# Editing an antibody against a BrnT family toxin

The target is a bacterial toxin of the BrnT family, and the sequence used here may be a single domain of it. The binder is an antibody Fv, made of heavy and light variable domains.

Target sequence: MFLAWTWDNEKNRTNKCDHGLSFESAQYVFRDLLAVSRPDPYPHEERWQTIGMIGNMTIFVVHTWPDPDPDTGEETGRIISAREATPYERRAYEEGTL

Starting design: VH: QVQLQESGPGLVAPSQSLSITCTVSGFSLTDAHINWVRQPPGKGLEWLGMISHDDKEYYNSALKSRLSISKDNSKSQVFLKMNSLHTDDTARYYCARIRNAALGYWGQGTTVTVSS VL: DIVLTQSPASLSASVGETVTITCRASGNVYDTLAWYQQKQGKSPQLLVYYVSKLADGVPSRFSGSGSGTQYSLKINSLQPDDFGSYYCQHRDEEVTFGGGTKLEIK

Predicted complex (target, then binder):
Amino acid sequence: MFLAWTWDNEKNRTNKCDHGLSFESAQYVFRDLLAVSRPDPYPHEERWQTIGMIGNMTIFVVHTWPDPDPDTGEETGRIISAREATPYERRAYEEGTL
Amino acid sequence: QVQLQESGPGLVAPSQSLSITCTVSGFSLTDAHINWVRQPPGKGLEWLGMISHDDKEYYNSALKSRLSISKDNSKSQVFLKMNSLHTDDTARYYCARIRNAALGYWGQGTTVTVSS
Amino acid sequence: DIVLTQSPASLSASVGETVTITCRASGNVYDTLAWYQQKQGKSPQLLVYYVSKLADGVPSRFSGSGSGTQYSLKINSLQPDDFGSYYCQHRDEEVTFGGGTKLEIK
């Protein structure tokens, strides 16, 4: 699996400032066996919401769906925002429902 | 009422393939992660794999080359296939659903004996 | 990659006694540890999740504790129905069970 995550560096900086969470850390949510995902309603680009754990924190990540690079075959997705999950979102994660 | 029930072949010869069906009720498979766990006679629990609510497949890395998990959401069924059976694959096979971020709902299990 | 080592492998105790079963992890499990009970001939049942939270219907004589790499399940005032096997469990990219502890009547 050749999955890589990218992001806008300025967005990462403001996300860290606003939420205390870097995209370098947030990308590890995708290693969580129990992560749950659903489409994000954003109309101008296919985006997804993923809830999962990194360490002992449950987080909510908005991202694009990884696509293969036609030149290298590496699947690349983009992280757009990341924050700690709300109690409602944590419950959805715990039950496997979104 | 959440329910899971496994059905399988009972007795299978070595080198053949195993197919087990988990039939669920009381919930939609699009809202659940379904796991497979086995237990050889007198031994502990061994996780085999999971199929997520959105069809991602995860496998025990030691067994991955022999395992396949699939599902049919419209039939409320999850399928386990294991190839190239050995007598060591004799076990009770369970399907289980995630609840509270753990295996909170279990089927009764089905026993598969691999013997010539 | 996390290995869970349970001790003891088996334990004999009398009704009314208090017992403690341990689970040692080869690395930090970040409070994702669960405990399961399996009575003879039955399916496993979830007892404890997130280290110390009791699943629905589990009596308060069961308690879980621990952090980091060391975890315990304590059973106060054993009842006849408590005899069976107990498993700890962690998950990350895979699900890992401990080797189990068999609790037998003395």

The site centres on two loop leucines, L33 and L34, which follow the charged R31 and D32 and lead into a strand at V36. It also takes in M53 to N56, a helix bearing Y93, E94 and E95, and the tail from G96 to L98.

Target residues have no prefix, while binder residues carry H: or L: for the heavy or light chain, numbered sequentially along each. Every candidate is built from the parent, the best design so far. All structures and binding effects are computed, not measured, and may be mistaken.

## The rim of the site

The first candidate carries L:T32N, in CDR-L1, where the threonine rests against M53. By the model, it is about as likely to bind as the parent, which stays. The asparagine only grazes M53 and G55. Elsewhere, L:Y50 loses its hydrogen bond to E94 while L:R91 gains a salt bridge to D32 and contact with L33, changes that may offset each other.

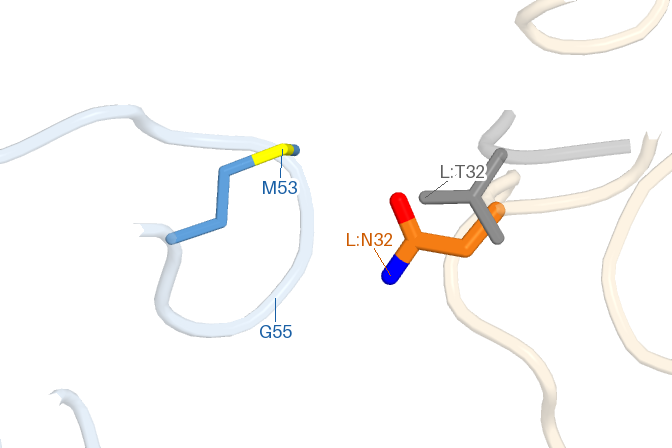
L:T32N beside M53 and G55, with the old side chain gray, the new one orange and target residues blue. Only one of the repeated predictions is pictured each time, with dashes for its possible hydrogen bonds; a bond that most other predictions lack is treated as absent in the text.

The next candidate combines H:D31T in CDR-H1, H:H53K in CDR-H2 and L:E94L in CDR-L3. In the parent, H:D31 skims E95 to T97, H:H53 lies against V36, and L:E94 brushes L33. The model finds binding far less likely and cannot place the antibody reliably, so the edits are dropped. No single one can be blamed.

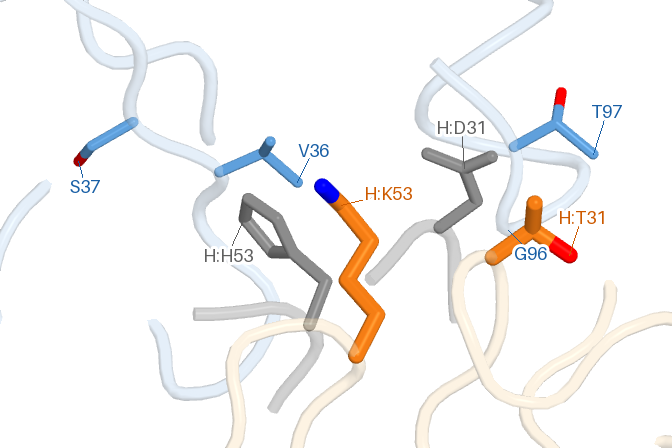
H:H53K and H:D31T with V36, S37, G96 and T97.

## CDR-H3 and the helix

H:A101T enlarges an alanine that sits against E94 and shares a backbone hydrogen bond with it. This candidate is less likely to bind, by the model, and the alanine stays. Threonine touches L34, Y93 and E94, but the backbone bond disappears, as do the bond from H:N100 to E95 and the hold of L:Y50 on E94. Its branched side chain probably nudges the loop out of register with the helix.

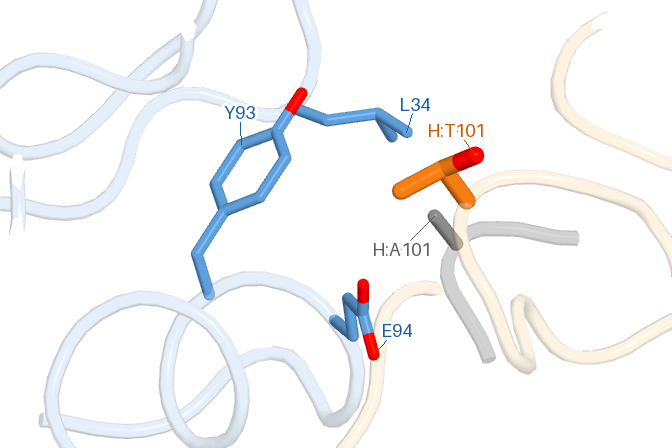
H:A101T among L34, Y93 and E94.

H:A101N puts a polar amide in place of the same alanine beside E94. Binding becomes far less likely in the model, and the edit is discarded. No dependable complex emerges, but both substitutions suggest that there is room here for little more than a methyl group.

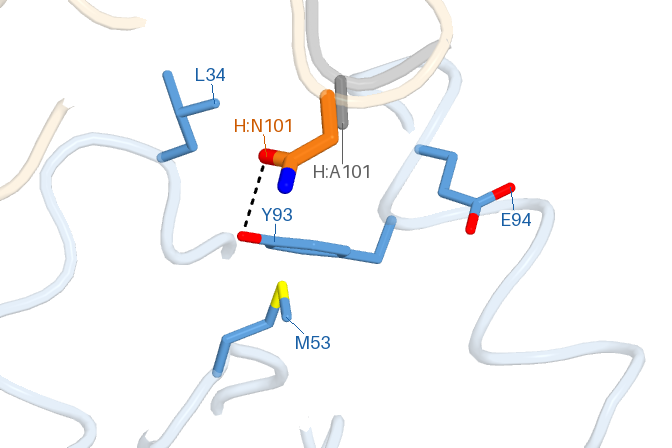
H:A101N with L34, M53, Y93 and E94.

## Around the leucine loop

L:D92W replaces a CDR-L3 aspartate whose backbone hydrogen-bonds to that of L33. The model rates this candidate less likely to bind, so the parent stands. Tryptophan leans on R31, but the backbone bond is lost, along with contacts from H:H33 to L34 and L:Y30 to G55. Although L:R91 gains the salt bridge to D32, fitting the large ring may displace the loop.

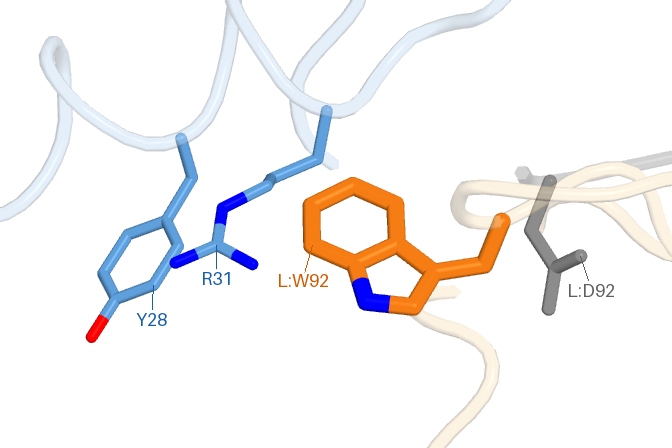
L:D92W near Y28 and R31.

In CDR-H2, H:Y58E exchanges a tyrosine lying against L33 for glutamate. The result is more likely to bind, by the model, and becomes the parent. Glutamate still touches L33, and the gains appear in the light chain: L:R91 pairs with D32 and meets L33, while L:E93 forms a backbone bond with R31. H:H33 loses contact with L34. The slimmer side chain may let the target loop settle closer to CDR-L3.

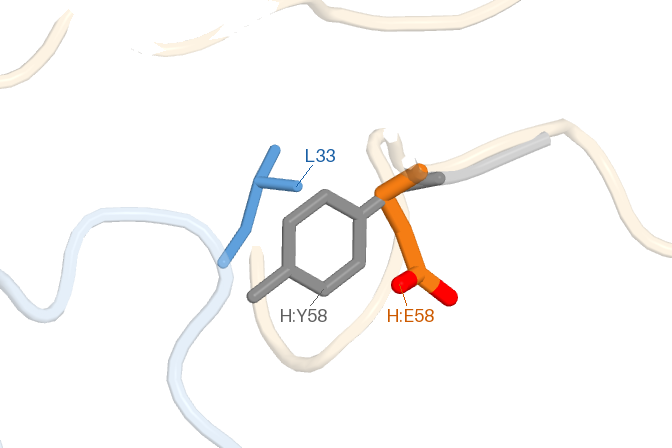
H:Y58E next to L33.

H:M50F alters a CDR-H2 methionine that touches both L33 and L34. By the model, this candidate is far less likely to bind, and it is set aside. There is no trustworthy complex to inspect, but a rigid ring plausibly cannot follow the leucines' contours as flexible methionine does.

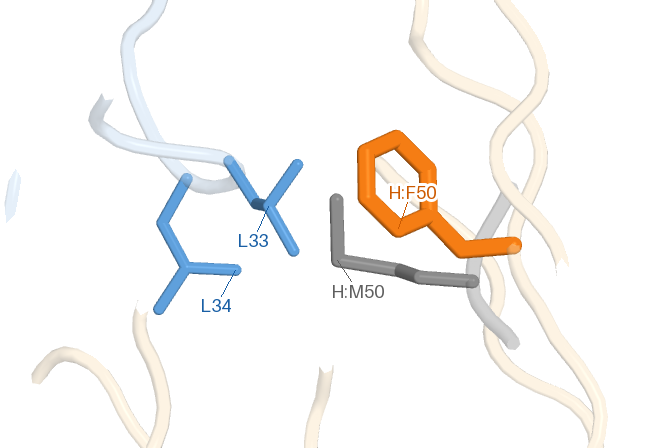
H:M50F with L33 and L34.

## The light-chain loops and their heavy-chain partners

Another candidate joins H:D31N, L:T32N and L:V95I. The old residues make only glancing contact: H:D31 with E95 to T97, L:T32 with M53 and G55, and L:V95, in CDR-L3, with L33. The model judges the combination more likely to bind, and all three edits pass into the parent. Both asparagines remain marginal contacts, whereas isoleucine now sits against L33. Its extra carbon may fill a gap, though the credit cannot be assigned to one edit.

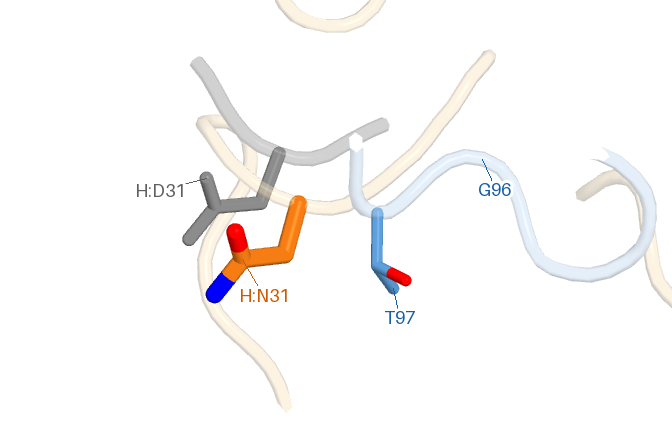
H:D31N near G96 and T97.

L:Y30N removes a CDR-L1 ring that rests on G55. The modelled likelihood of binding is about unchanged, and the parent keeps its tyrosine. Asparagine also reaches G55, which suggests that this contact does not need an aromatic ring.

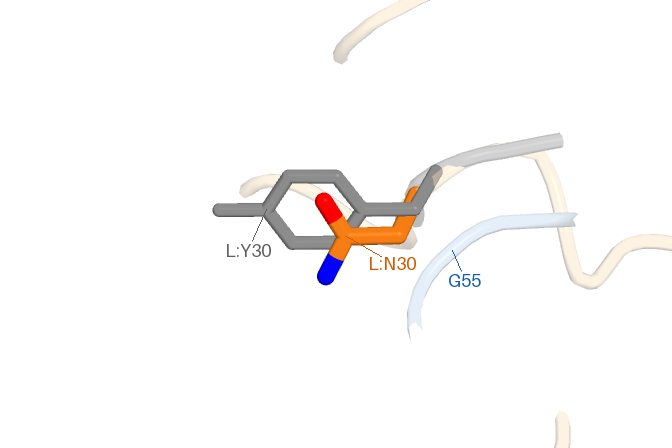
L:Y30N beside G55.

H:L103F, L:R91Y and L:E93D arrive together. H:L103, in CDR-H3, has no consistent target contact, and L:E93 shares a backbone bond with R31. L:R91 pairs with D32, lies along L33 and L34, and hydrogen-bonds to Y93. This candidate is far less likely to bind, by the model, and goes no further. With no reliable placement, the lost arginine is a reasonable suspect, but the other edits may contribute.

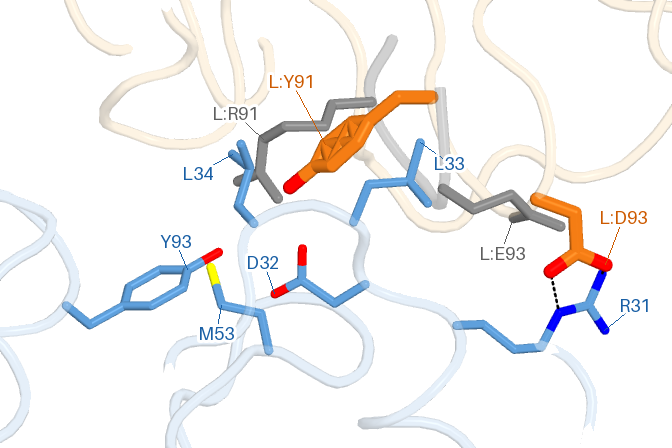
L:R91Y and L:E93D with R31, D32, L33, L34 and Y93.

H:E58Y restores the original tyrosine where glutamate touches L33. The reversal makes binding less likely in the model, so glutamate stays. Tyrosine still meets L33, but nearby H:K56 loses a hydrogen bond to the backbone of A35. As with the forward edit, glutamate seems to help through its effect on other contacts.

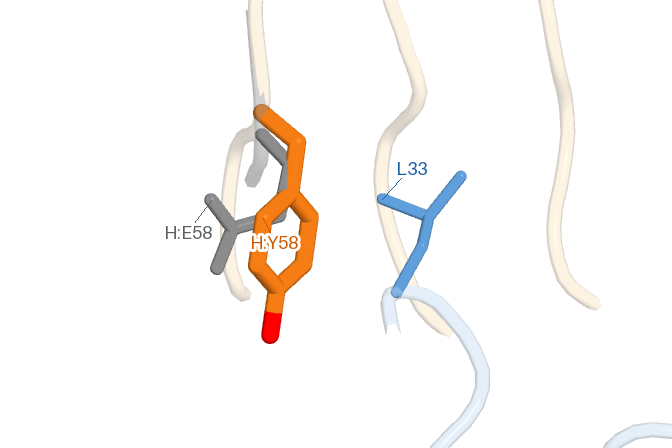
H:E58Y next to L33.

L:R91I changes only the CDR-L3 arginine that engages D32, L33, L34 and Y93. The model considers this candidate far less likely to bind, and the arginine is retained. No convincing complex forms. Arginine offers a long hydrocarbon stem for the leucines and a charged tip for polar partners, a combination that neither isoleucine nor the earlier tyrosine is likely to reproduce.

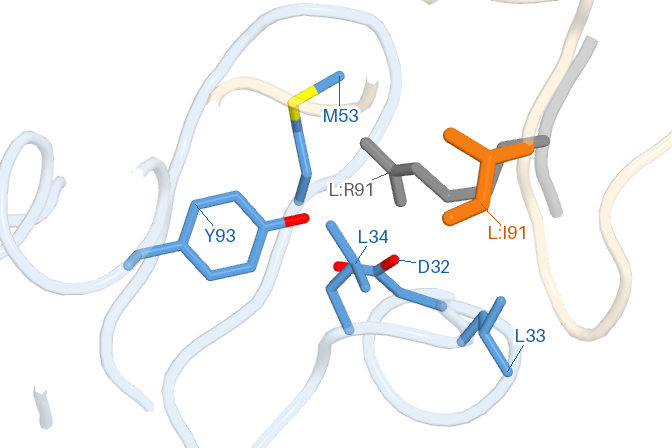
L:R91I laid onto the parent's pose, with D32, L33, L34, M53 and Y93.

The next candidate combines H:E58Y, H:R99K and L:N32T. In the parent, H:E58 touches L33, H:R99 in CDR-H3 forms a salt bridge with E95, and L:N32 grazes M53. Binding is less likely, by the model, and the parent is unchanged. Each replacement keeps its contact, and L:D31 now meets N56. However, the bonds from H:A32 to G96 and H:K56 to A35 vanish, and L:R91 leaves L33. H:E58Y was unfavorable alone, so the lysine need not be at fault.

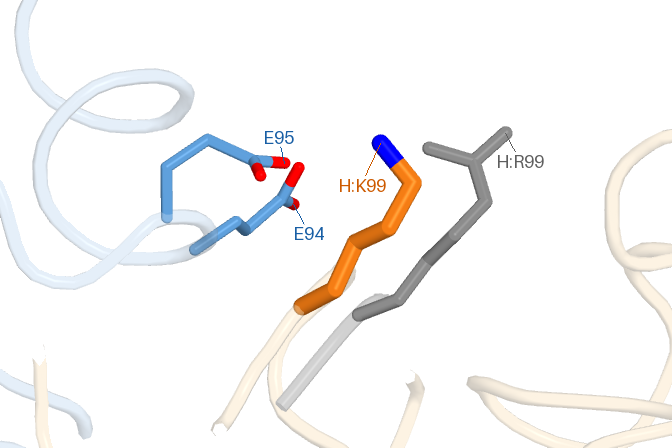
H:R99K with E94 and E95.

## The strand, the tail and the adjoining loop

H:H53L replaces a CDR-H2 histidine that by now only brushes V36, G96 and L98. By the model, this candidate is more likely to bind, and it becomes the parent. Leucine nestles against V36, G96 and T97. Around it, H:N31 meets T97, H:H33 regains L34, and H:D54 bonds to the backbone of S37, although L:E93 loses its backbone bond to R31. A nonpolar side chain probably fits better between strand and tail, a reading consistent with the earlier candidate that had lysine here.

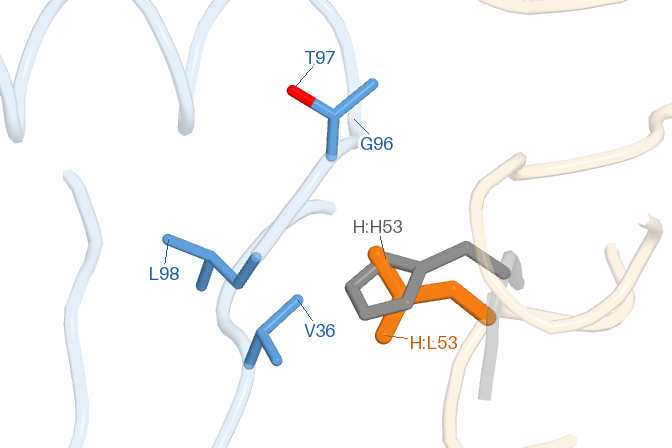
H:H53L among V36, G96, T97 and L98.

L:I95K puts lysine where the CDR-L3 isoleucine lies against L33. The model makes this candidate far less likely to bind, and isoleucine stays. No reliable complex is available, but burying a charge against a leucine would probably be costly.

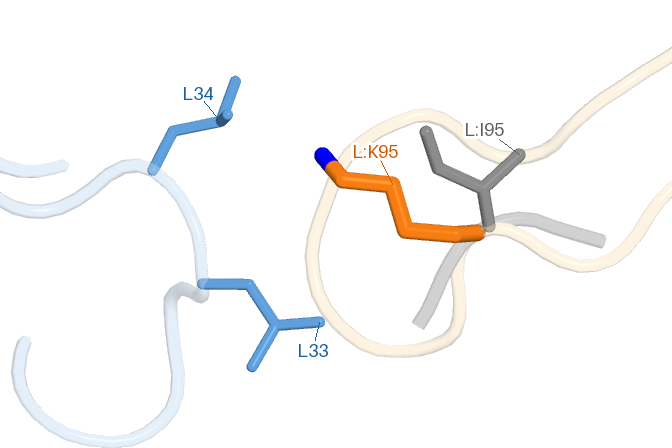
L:I95K with L33 and L34.

## The whole interface

The best design carries H:D31N, H:H53L, H:Y58E, L:T32N and L:V95I. By the model, it is far more likely to bind than the starting design, and its interface is predicted with confidence.

Final design: VH: QVQLQESGPGLVAPSQSLSITCTVSGFSLTNAHINWVRQPPGKGLEWLGMISLDDKEEYNSALKSRLSISKDNSKSQVFLKMNSLHTDDTARYYCARIRNAALGYWGQGTTVTVSS VL: DIVLTQSPASLSASVGETVTITCRASGNVYDNLAWYQQKQGKSPQLLVYYVSKLADGVPSRFSGSGSGTQYSLKINSLQPDDFGSYYCQHRDEEITFGGGTKLEIK

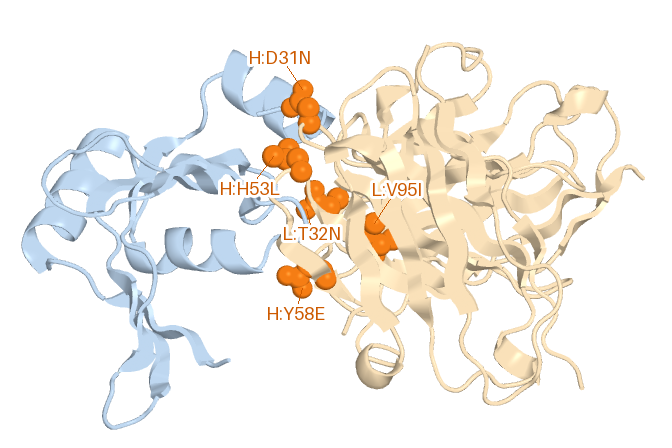
The final complex, with the target pale blue, the binder pale orange and side chains that differ from the start as orange spheres.

The predictions favor a close nonpolar fit around L33 and L34, supplied by H:W47, H:I98, a flexible methionine at H:50 and an aliphatic residue at L:95. They favor arginine at L:91, spanning D32, both leucines and Y93, along with glutamate over tyrosine at H:58 and leucine at H:53, between V36 and the tail.

Along the helix, the preferred arrangement keeps a small alanine at H:101, backbone bonds to E94 and a positive charge at H:99 facing E95. The rim near G55 appears more tolerant, accepting asparagine at L:30 or L:32. The predictions argue against added bulk at H:101, rings at H:50 or L:92, lysine at L:95, and new side-chain contacts that come at the expense of backbone hydrogen bonds to L33 or E94.